# Substitution trials on a nanobody designed against IbpA

The target was the HSP20 family molecular chaperone IbpA from Anaerolineae.

Target sequence: MDEFEKREQSRGTIKVTAQIVNLKLRYTPHAWHPATDLFETADEYLIKVEIAGLNEEDITVCIEGNSVLVSGERPLVNPDGAFHRLEIPYGEFNTMVDVPNDIDHKNIQAIYKNGFLEIRLPKILPVNIKVK

Starting nanobody sequence: QVQLVESGGGLVQPGGSLRLSCAASGFTISNRLMGWYRQAPGKQRELVARFFNGGALNYADSVKGRFTISGDNAKNTVYLQMNSLKPEDTAVYYCNAPPMYRLGGGSSDGYWGQGTQVTVSS

Computed backbone of the complex, before any changes:
């Protein structure tokens, strides 16, 4: 969706955005929601979450069926002083993504690097039908 | 030992209400994805509702507006309030805690309860 349509449809696109991202209608009252992409190749789904400023141990991934929940907490580390602008979200976060087709739970991989979490979710594919 | 114990099922007339409970032991429900599923005879198990950190995440379309998932961290219990029940809601209802993976180590298995029967019949 281009920037013009997003601005005009902030309330009117909640339904469409919620179906694609599934975040704004289902988050906890006190959690923030990192930007999240779902990308698909022939063999896998790729989830990419923009979530800087964490250690790997601060990130939890829950997977149930075709749903992937990413959660954790980003602590505010410099409380002394006064904010003149405070726009970076801190505290508990989550984001949940539903993938369209069944995934191979045994071979899921996750890598956190450069402020991005990438989750690779291999598809369950028919035997003898794999196109390069 | 991890256990999920469902209760509150039973026989109810159409339009009636039931409240299911899922008491968890061996882990805390705080910061844990929890869910209710149901399975009608001859059908696949289907999602009803998911709960995370004090709030509902999503509901199946067939139960939106009628069912409410909630939790009580002090009792380590997740609830499903079912209102305006229909015969189509007849099923065994299961509580679930999906697998949890931590980057850098410290993962947890998924768990299912034994289920509680809900029957909606006139």
């Amino acid at each position: 969706m281009d920037e013009f349509e997003k601005r005009e449809q902030s309330r009117g696109t909640i339904k469409v955005t919620a179906q694609i991202v599934n975040l704004k209608l289902r988050y906890t009252p006190h959690a923030w929601h990192p930007a999240t992409d779902l990308f698909e190749t022939a063999d896998e789904y790729l989830i990419k979450v923009e979530i800087a400023g964490l250690n790997e141990e601060d990130i939890t991934v829950c997977i149930e069926g075709n749903s992937v929940l990413v959660s954790g907490e980003r602590p505010l580390v410099n409380p002394d002083g006064a904010f003149h602008r405070l726009e970076i979200p801190y505290g508990e976060f989550n984001t949940m993504v539903d993938v369209p087709n069944d995934i191979d739970h045994k071979n899921i991989q996750a890598i956190y690097k450069n402020g991005f979490l990438e989750i690779r979710l291999p598809k369950i594919l028919p035997v003898n039908i794999k196109v390069k | 030992q991890v256990q999920l114990v469902e209760s509150g099922g039973g026989l109810v007339q159409p339009g009636g209400s039931l409240r299911l409970s899922c008491a968890a032991s061996g882990f805390t429900i705080s910061n844990r994805l929890m869910g209710w599923y149901r399975q009608a005879p001859g059908k696949q198990r289907e999602l009803v509702a998911r709960f995370f950190n004090g709030g509902a995440l999503n509901y199946a379309d067939s139960v939106k507006g009628r069912f409410t998932i909630s939790g009580d961290n002090a009792k380590n219990t997740v609830y499903l309030q079912m209102n305006s029940l229909k015969p189509e809601d007849t099923a065994v209802y299961y509580c679930n805690a999906p697998p949890m993976y931590r980057l850098g180590g410290g993962s947890s298995d998924g768990y299912w309860g034994q289920g509680t029967q809900v029957t909606v019949s006139s």

All structures and effects on binding described here were computed, not measured.

## 1. P99L

The CDR3 substitution P99L was predicted to leave binding essentially unchanged, and the starting design remained the current lead. Proline and leucine made the same main-chain hydrogen bond to target I63. Elsewhere, binder Y37 and R50 lost their polar links to target E64, and binder F52 lost contact with target N94, at no evident net cost.

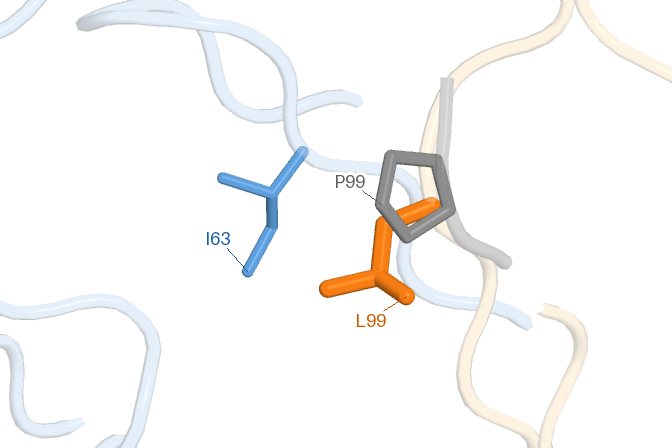
P99L beside target I63, with the old side chain in gray, the new one in orange and the target residue in blue. These views use one predicted model apiece and draw its polar contacts as dashes; the text follows the consensus of the predictions, so the two can differ.

## 2. L57V/N96S

Combining L57V in CDR2 with N96S in CDR3 was computed to be unfavorable, and the pair was discarded. Binder L57 had rested against target M96, while binder N96 had grazed target E64. Shorter side chains may have reached these partners less well, but the variant could not be placed reliably on the target, and neither substitution could be blamed individually.

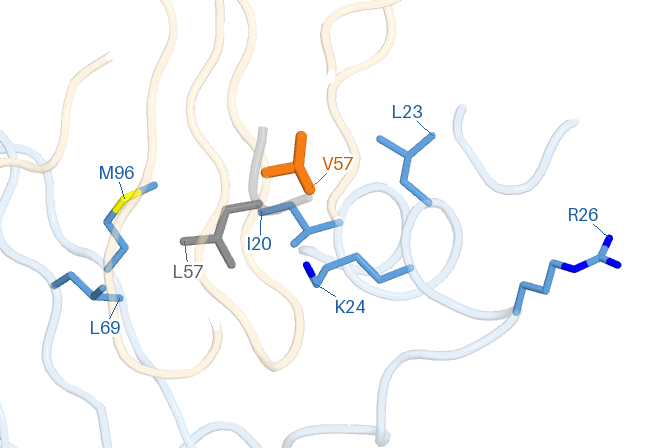
L57V with nearby target residues, including L69 and M96.

## 3. P98A

P98A, in CDR3, was predicted to strengthen binding and entered the current lead. Proline had pressed against target E64, whereas alanine only brushed target C62, I63 and E64. Binder Y37 and R50 also lost their interactions with E64, so the contacts did not explain the gain. Removing the rigid ring may have let the neighboring backbone settle more comfortably against the target.

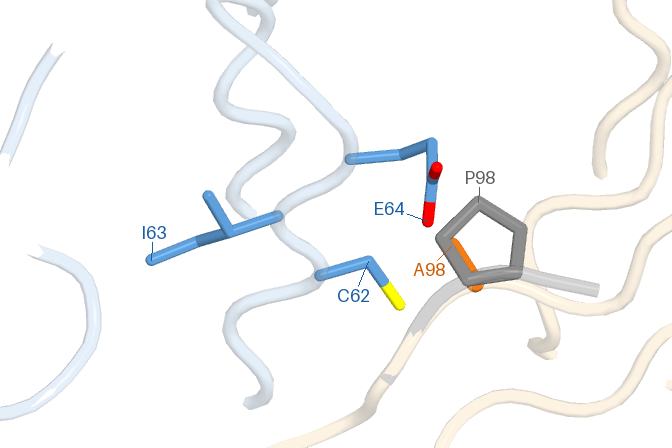
P98A beside target C62, I63 and E64.

## 4. R102K

Exchanging one positive CDR3 residue for another, R102K was predicted to be harmless but brought no gain and was not kept. In this comparison, arginine made only glancing contact with target E57, I59 and T60, and lysine did so with the last two. Such a loose association may have demanded little of side-chain shape.

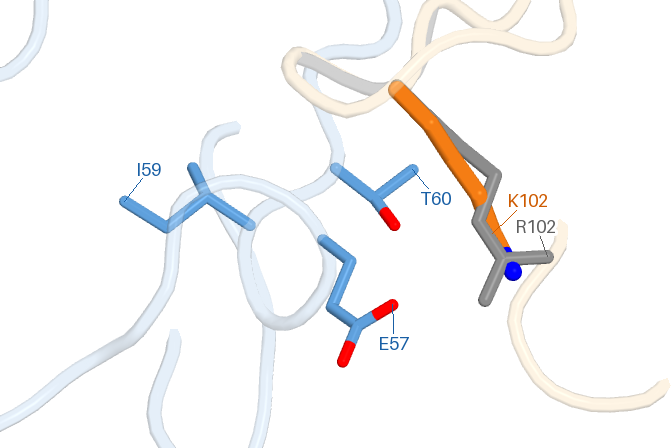
R102K near target E57, I59 and T60.

## 5. L57I

The CDR2 substitution L57I was computed to be neutral, leaving the current lead in place. Isoleucine sat more loosely against target M96 than leucine had, and binder N53 lost its hydrogen bond to target E92. New contacts may have compensated: binder R50 settled against target S67, while binder N58 met target M96 and hydrogen-bonded to target D98.

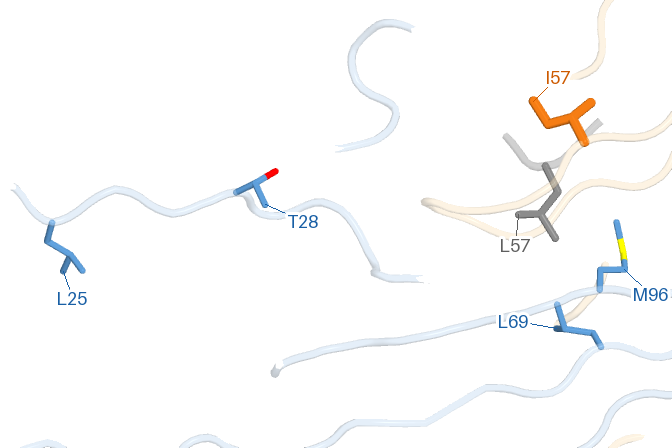
L57I among target L25, T28, L69 and M96.

## 6. P99L

Tried again, now next to A98, P99L was predicted to be helpful and was carried forward. The main-chain bond to target I63 persisted, and target E64 gained a hydrogen bond from binder N96 and packing from binder W112. The same substitution had been neutral beside P98, suggesting that the loop could adjust productively once both prolines were gone.

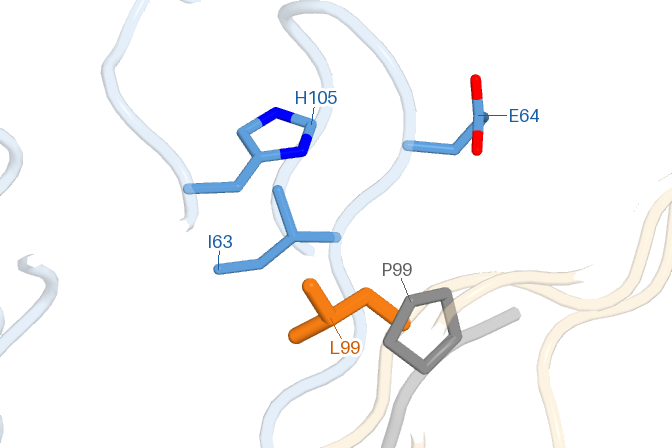
P99L alongside target I63, E64 and H105.

## 7. Y59M

No appreciable change in binding was predicted for Y59M in CDR2, and tyrosine was retained. Neither side chain held a lasting contact with the target, which probably explains why the aromatic ring was dispensable.

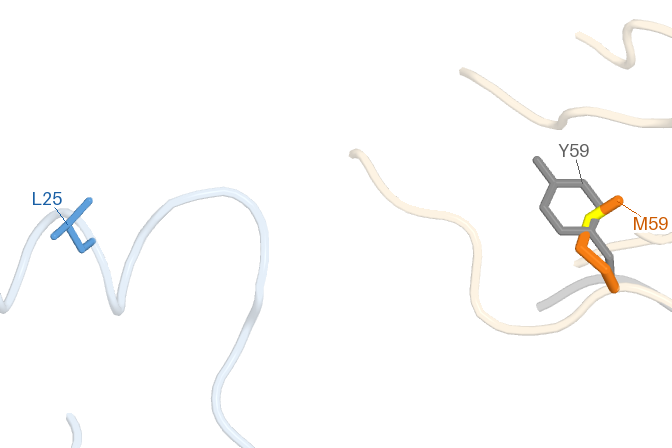
Y59M shown with target L25.

## 8. F52I/L99F

Together, F52I in CDR2 and L99F in CDR3 were computed to be favorable, and both joined the current lead. Binder I52 still lay against target L69 but gave up the contact with target S71. Binder F99 kept the main-chain bond to target I63 and added packing against I63 and target H105. A broad ring covering more of this surface was a plausible source of the gain, although the trial did not separate the two substitutions.

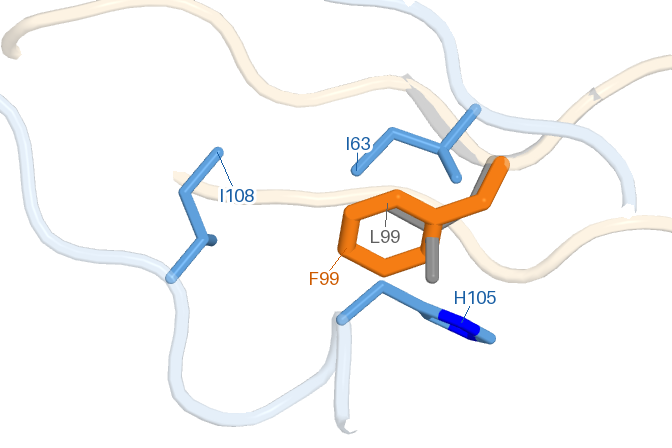
L99F beside target I63, H105 and I108.

## 9. L33I/Y101I

L33I in CDR1 with Y101I in CDR3 was predicted to weaken binding greatly and was rejected. Binder I33 preserved leucine's contacts with target C62 and L69. Binder I101 kept the main-chain bond to target V61 but lost tyrosine's packing against target V61 and I108.

Binder I52, F99 and R102 also parted from target L69, H105 and E57, respectively, while binder Y37 and L103 gained contacts with target E64 and Y112. Losing the ring probably contributed, but an effect of the altered branching at position 33 could not be excluded.

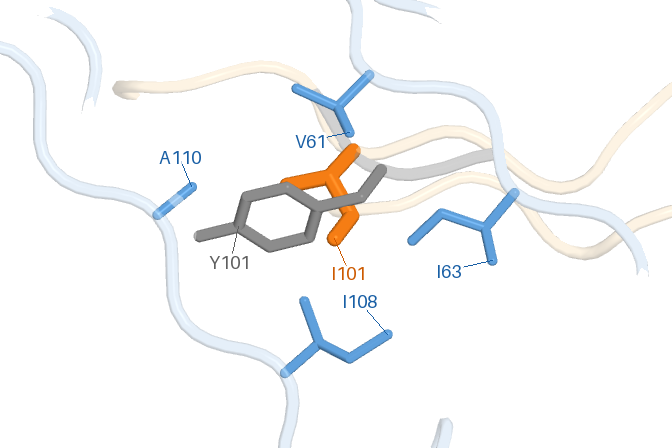
Y101I among target V61, I63, I108 and A110.

## 10. F99P/D109P

The double CDR3 substitution F99P/D109P was computed to be strongly unfavorable and was dropped. Binder P99 maintained the main-chain bond but not the packing against target I63 and H105, and replacing D109 removed a salt bridge to target K106. Binder N96 also disengaged from target E64, as did binder Y101 from target I108. Lost packing, lost charge pairing and a stiffer loop could all have played a part.

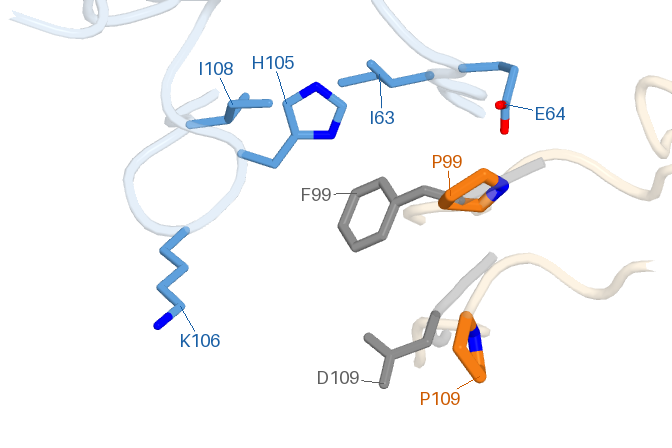
F99P/D109P with target I63, E64, H105, K106 and I108.

## 11. F99P

On its own, F99P was predicted to be very harmful, so phenylalanine stayed. Here proline retained both the main-chain bond and packing with target I63, but contact with target H105 disappeared, and binder N96 again lost its hold on target E64. Position 99 alone could therefore produce a large penalty, perhaps through both the missing aromatic surface and proline's constraint on the loop.

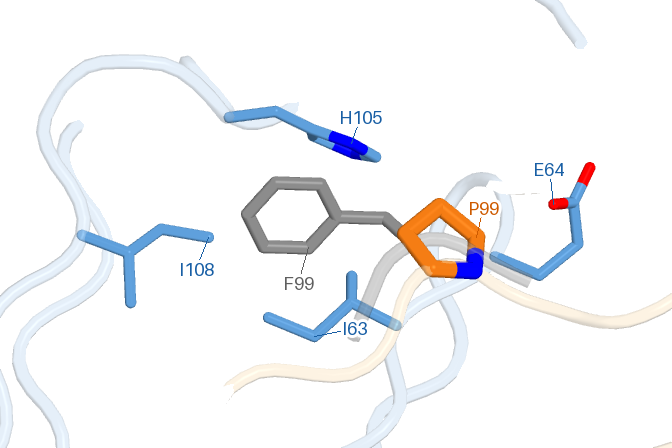
F99P near target I63, E64, H105 and I108.

## 12. D109Y

D109Y, in CDR3, was predicted to weaken binding and was not adopted. Aspartate had formed a salt bridge with target K106, whereas the uncharged tyrosine found no stable partner. With no other contacts changing, the charge pair appeared to make a contribution of its own.

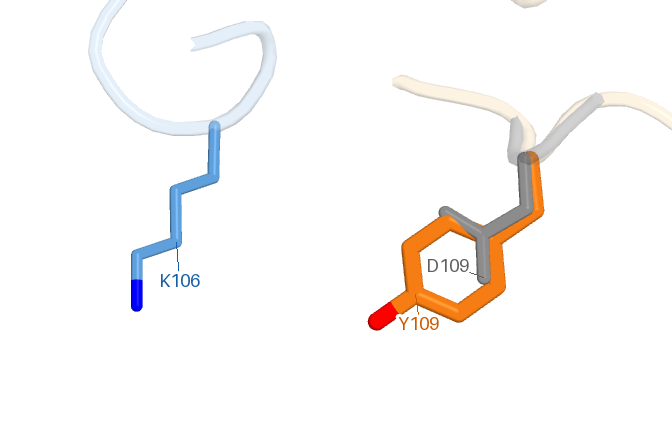
D109Y shown with target K106.

## 13. L33G

The CDR1 substitution L33G was computed to be highly unfavorable, and the current lead stood. Leucine had covered target C62 and L69, which glycine, lacking a side chain, scarcely reached. This hydrophobic patch on the target's strands was probably left poorly filled, and a new contact between binder Y37 and target E64 did not make up for it.

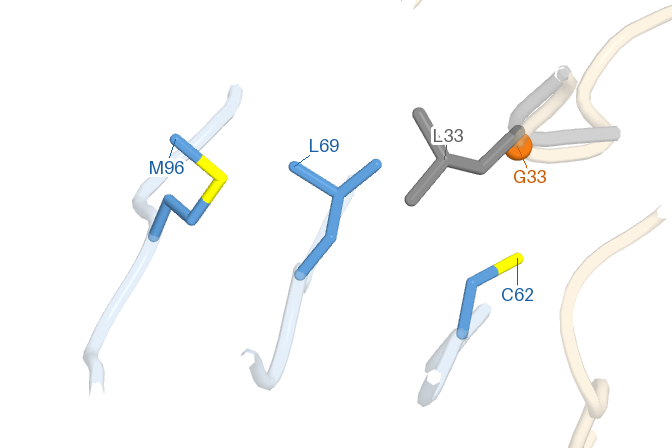
L33G beside target C62, L69 and M96.

## 14. Y101T

Y101T, in CDR3, was predicted to be harmful and was set aside. Like isoleucine before it, threonine preserved the main-chain bond to target V61 while losing the packing against target V61 and I108. Binder L33 gained a contact with target M96. Both replacements at position 101 suggested that a short, beta-branched side chain could not span the surface covered by tyrosine.

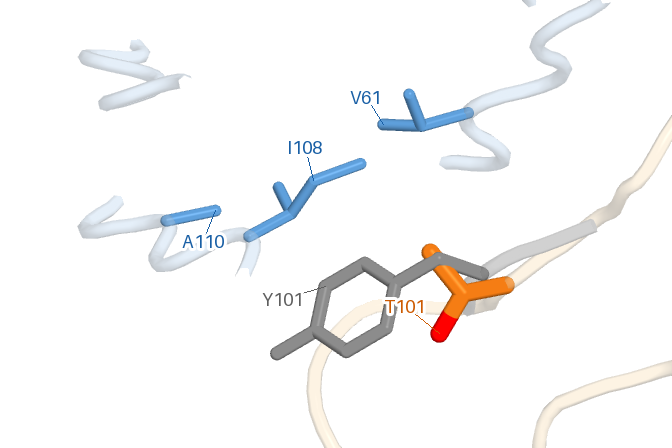
Y101T near target V61, I108 and A110.

## 15. A98P/F99Q

Binding was predicted to weaken sharply with A98P/F99Q in CDR3, and neither substitution was kept. Binder A98 had lightly touched target C62, I63 and E64, and binder F99 had lain against target I63 and H105. No dependable bound arrangement emerged for the variant, so its contacts were unknown. Reversing the earlier P98A gain and replacing a hydrophobic ring with a polar amide may both have been costly.

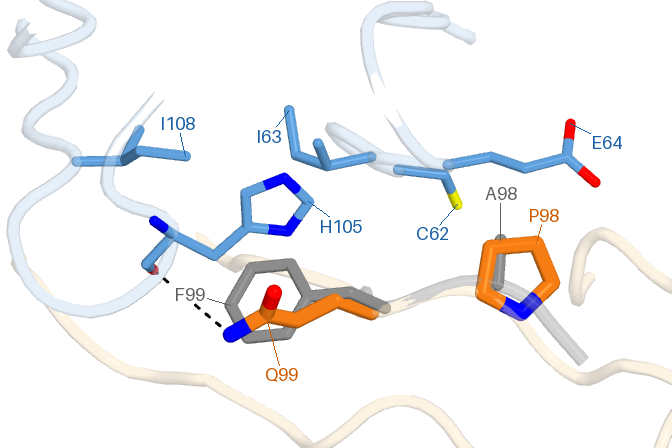
A98P/F99Q with target C62, I63, E64, H105 and I108.

## 16. L33H/M100V

Pairing L33H in CDR1 with M100V in CDR3 was computed to be severely unfavorable, and the current lead was unchanged. Both original side chains had met target C62, with L33 also reaching target L69 and M100 reaching target T60. A more polar histidine and a shorter valine may have disrupted this shared packing, but the modelled complex was too uncertain to show how, or which mattered more.

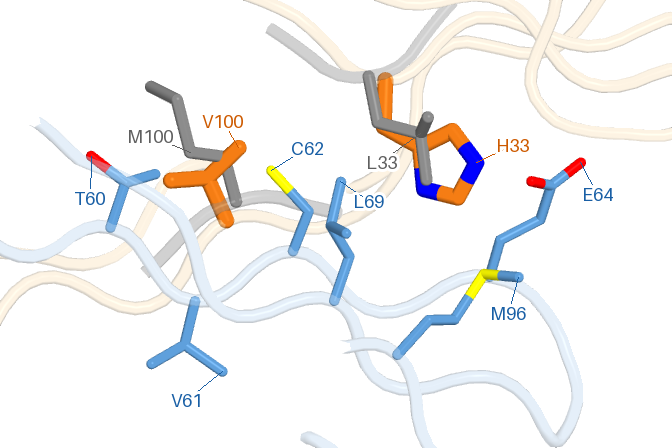
L33H/M100V with surrounding target residues, including T60, C62 and L69.

## The resulting design and the target's preferences

The best design was the one reached in trial 8. It differed from the start by F52I/P98A/P99F and was predicted to bind far more strongly, with a confidently modelled interface.

Final nanobody sequence: QVQLVESGGGLVQPGGSLRLSCAASGFTISNRLMGWYRQAPGKQRELVARFINGGALNYADSVKGRFTISGDNAKNTVYLQMNSLKPEDTAVYYCNAAFMYRLGGGSSDGYWGQGTQVTVSS

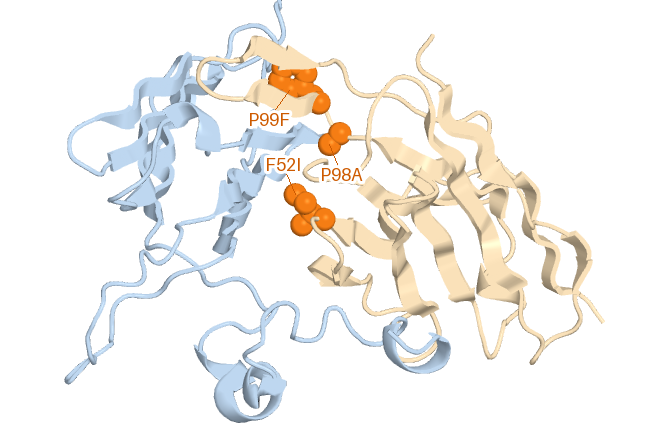
The final complex, with the target in pale blue, the binder in pale orange and the side chains that differ from the start as orange spheres.

The predictions favored a CDR3 running alongside a target strand, with main-chain hydrogen bonds from binder F99, Y101 and L103 to target I63, V61 and I59. Those bonds survived several unfavorable substitutions, so side-chain packing appeared to matter as well. Aromatic residues were preferred at binder positions 99 and 101, reaching target H105 and I108. Also favored were leucine at binder position 33 over target C62 and L69, alanine rather than proline at 98, and aspartate at 109 opposite target K106.

Further support came from binder N96 at target E64, binder M100 at target T60 and C62, and binder L103 among target E56, I59, A110 and L117, although none was varied alone. Binder positions 57 and 102 tolerated conservative exchanges, and position 59 accepted methionine. The predictions argued against returning proline to binder position 98 or 99, removing the hydrophobic side chain at 33, placing a short branched residue at 101, or giving up the negative charge at 109.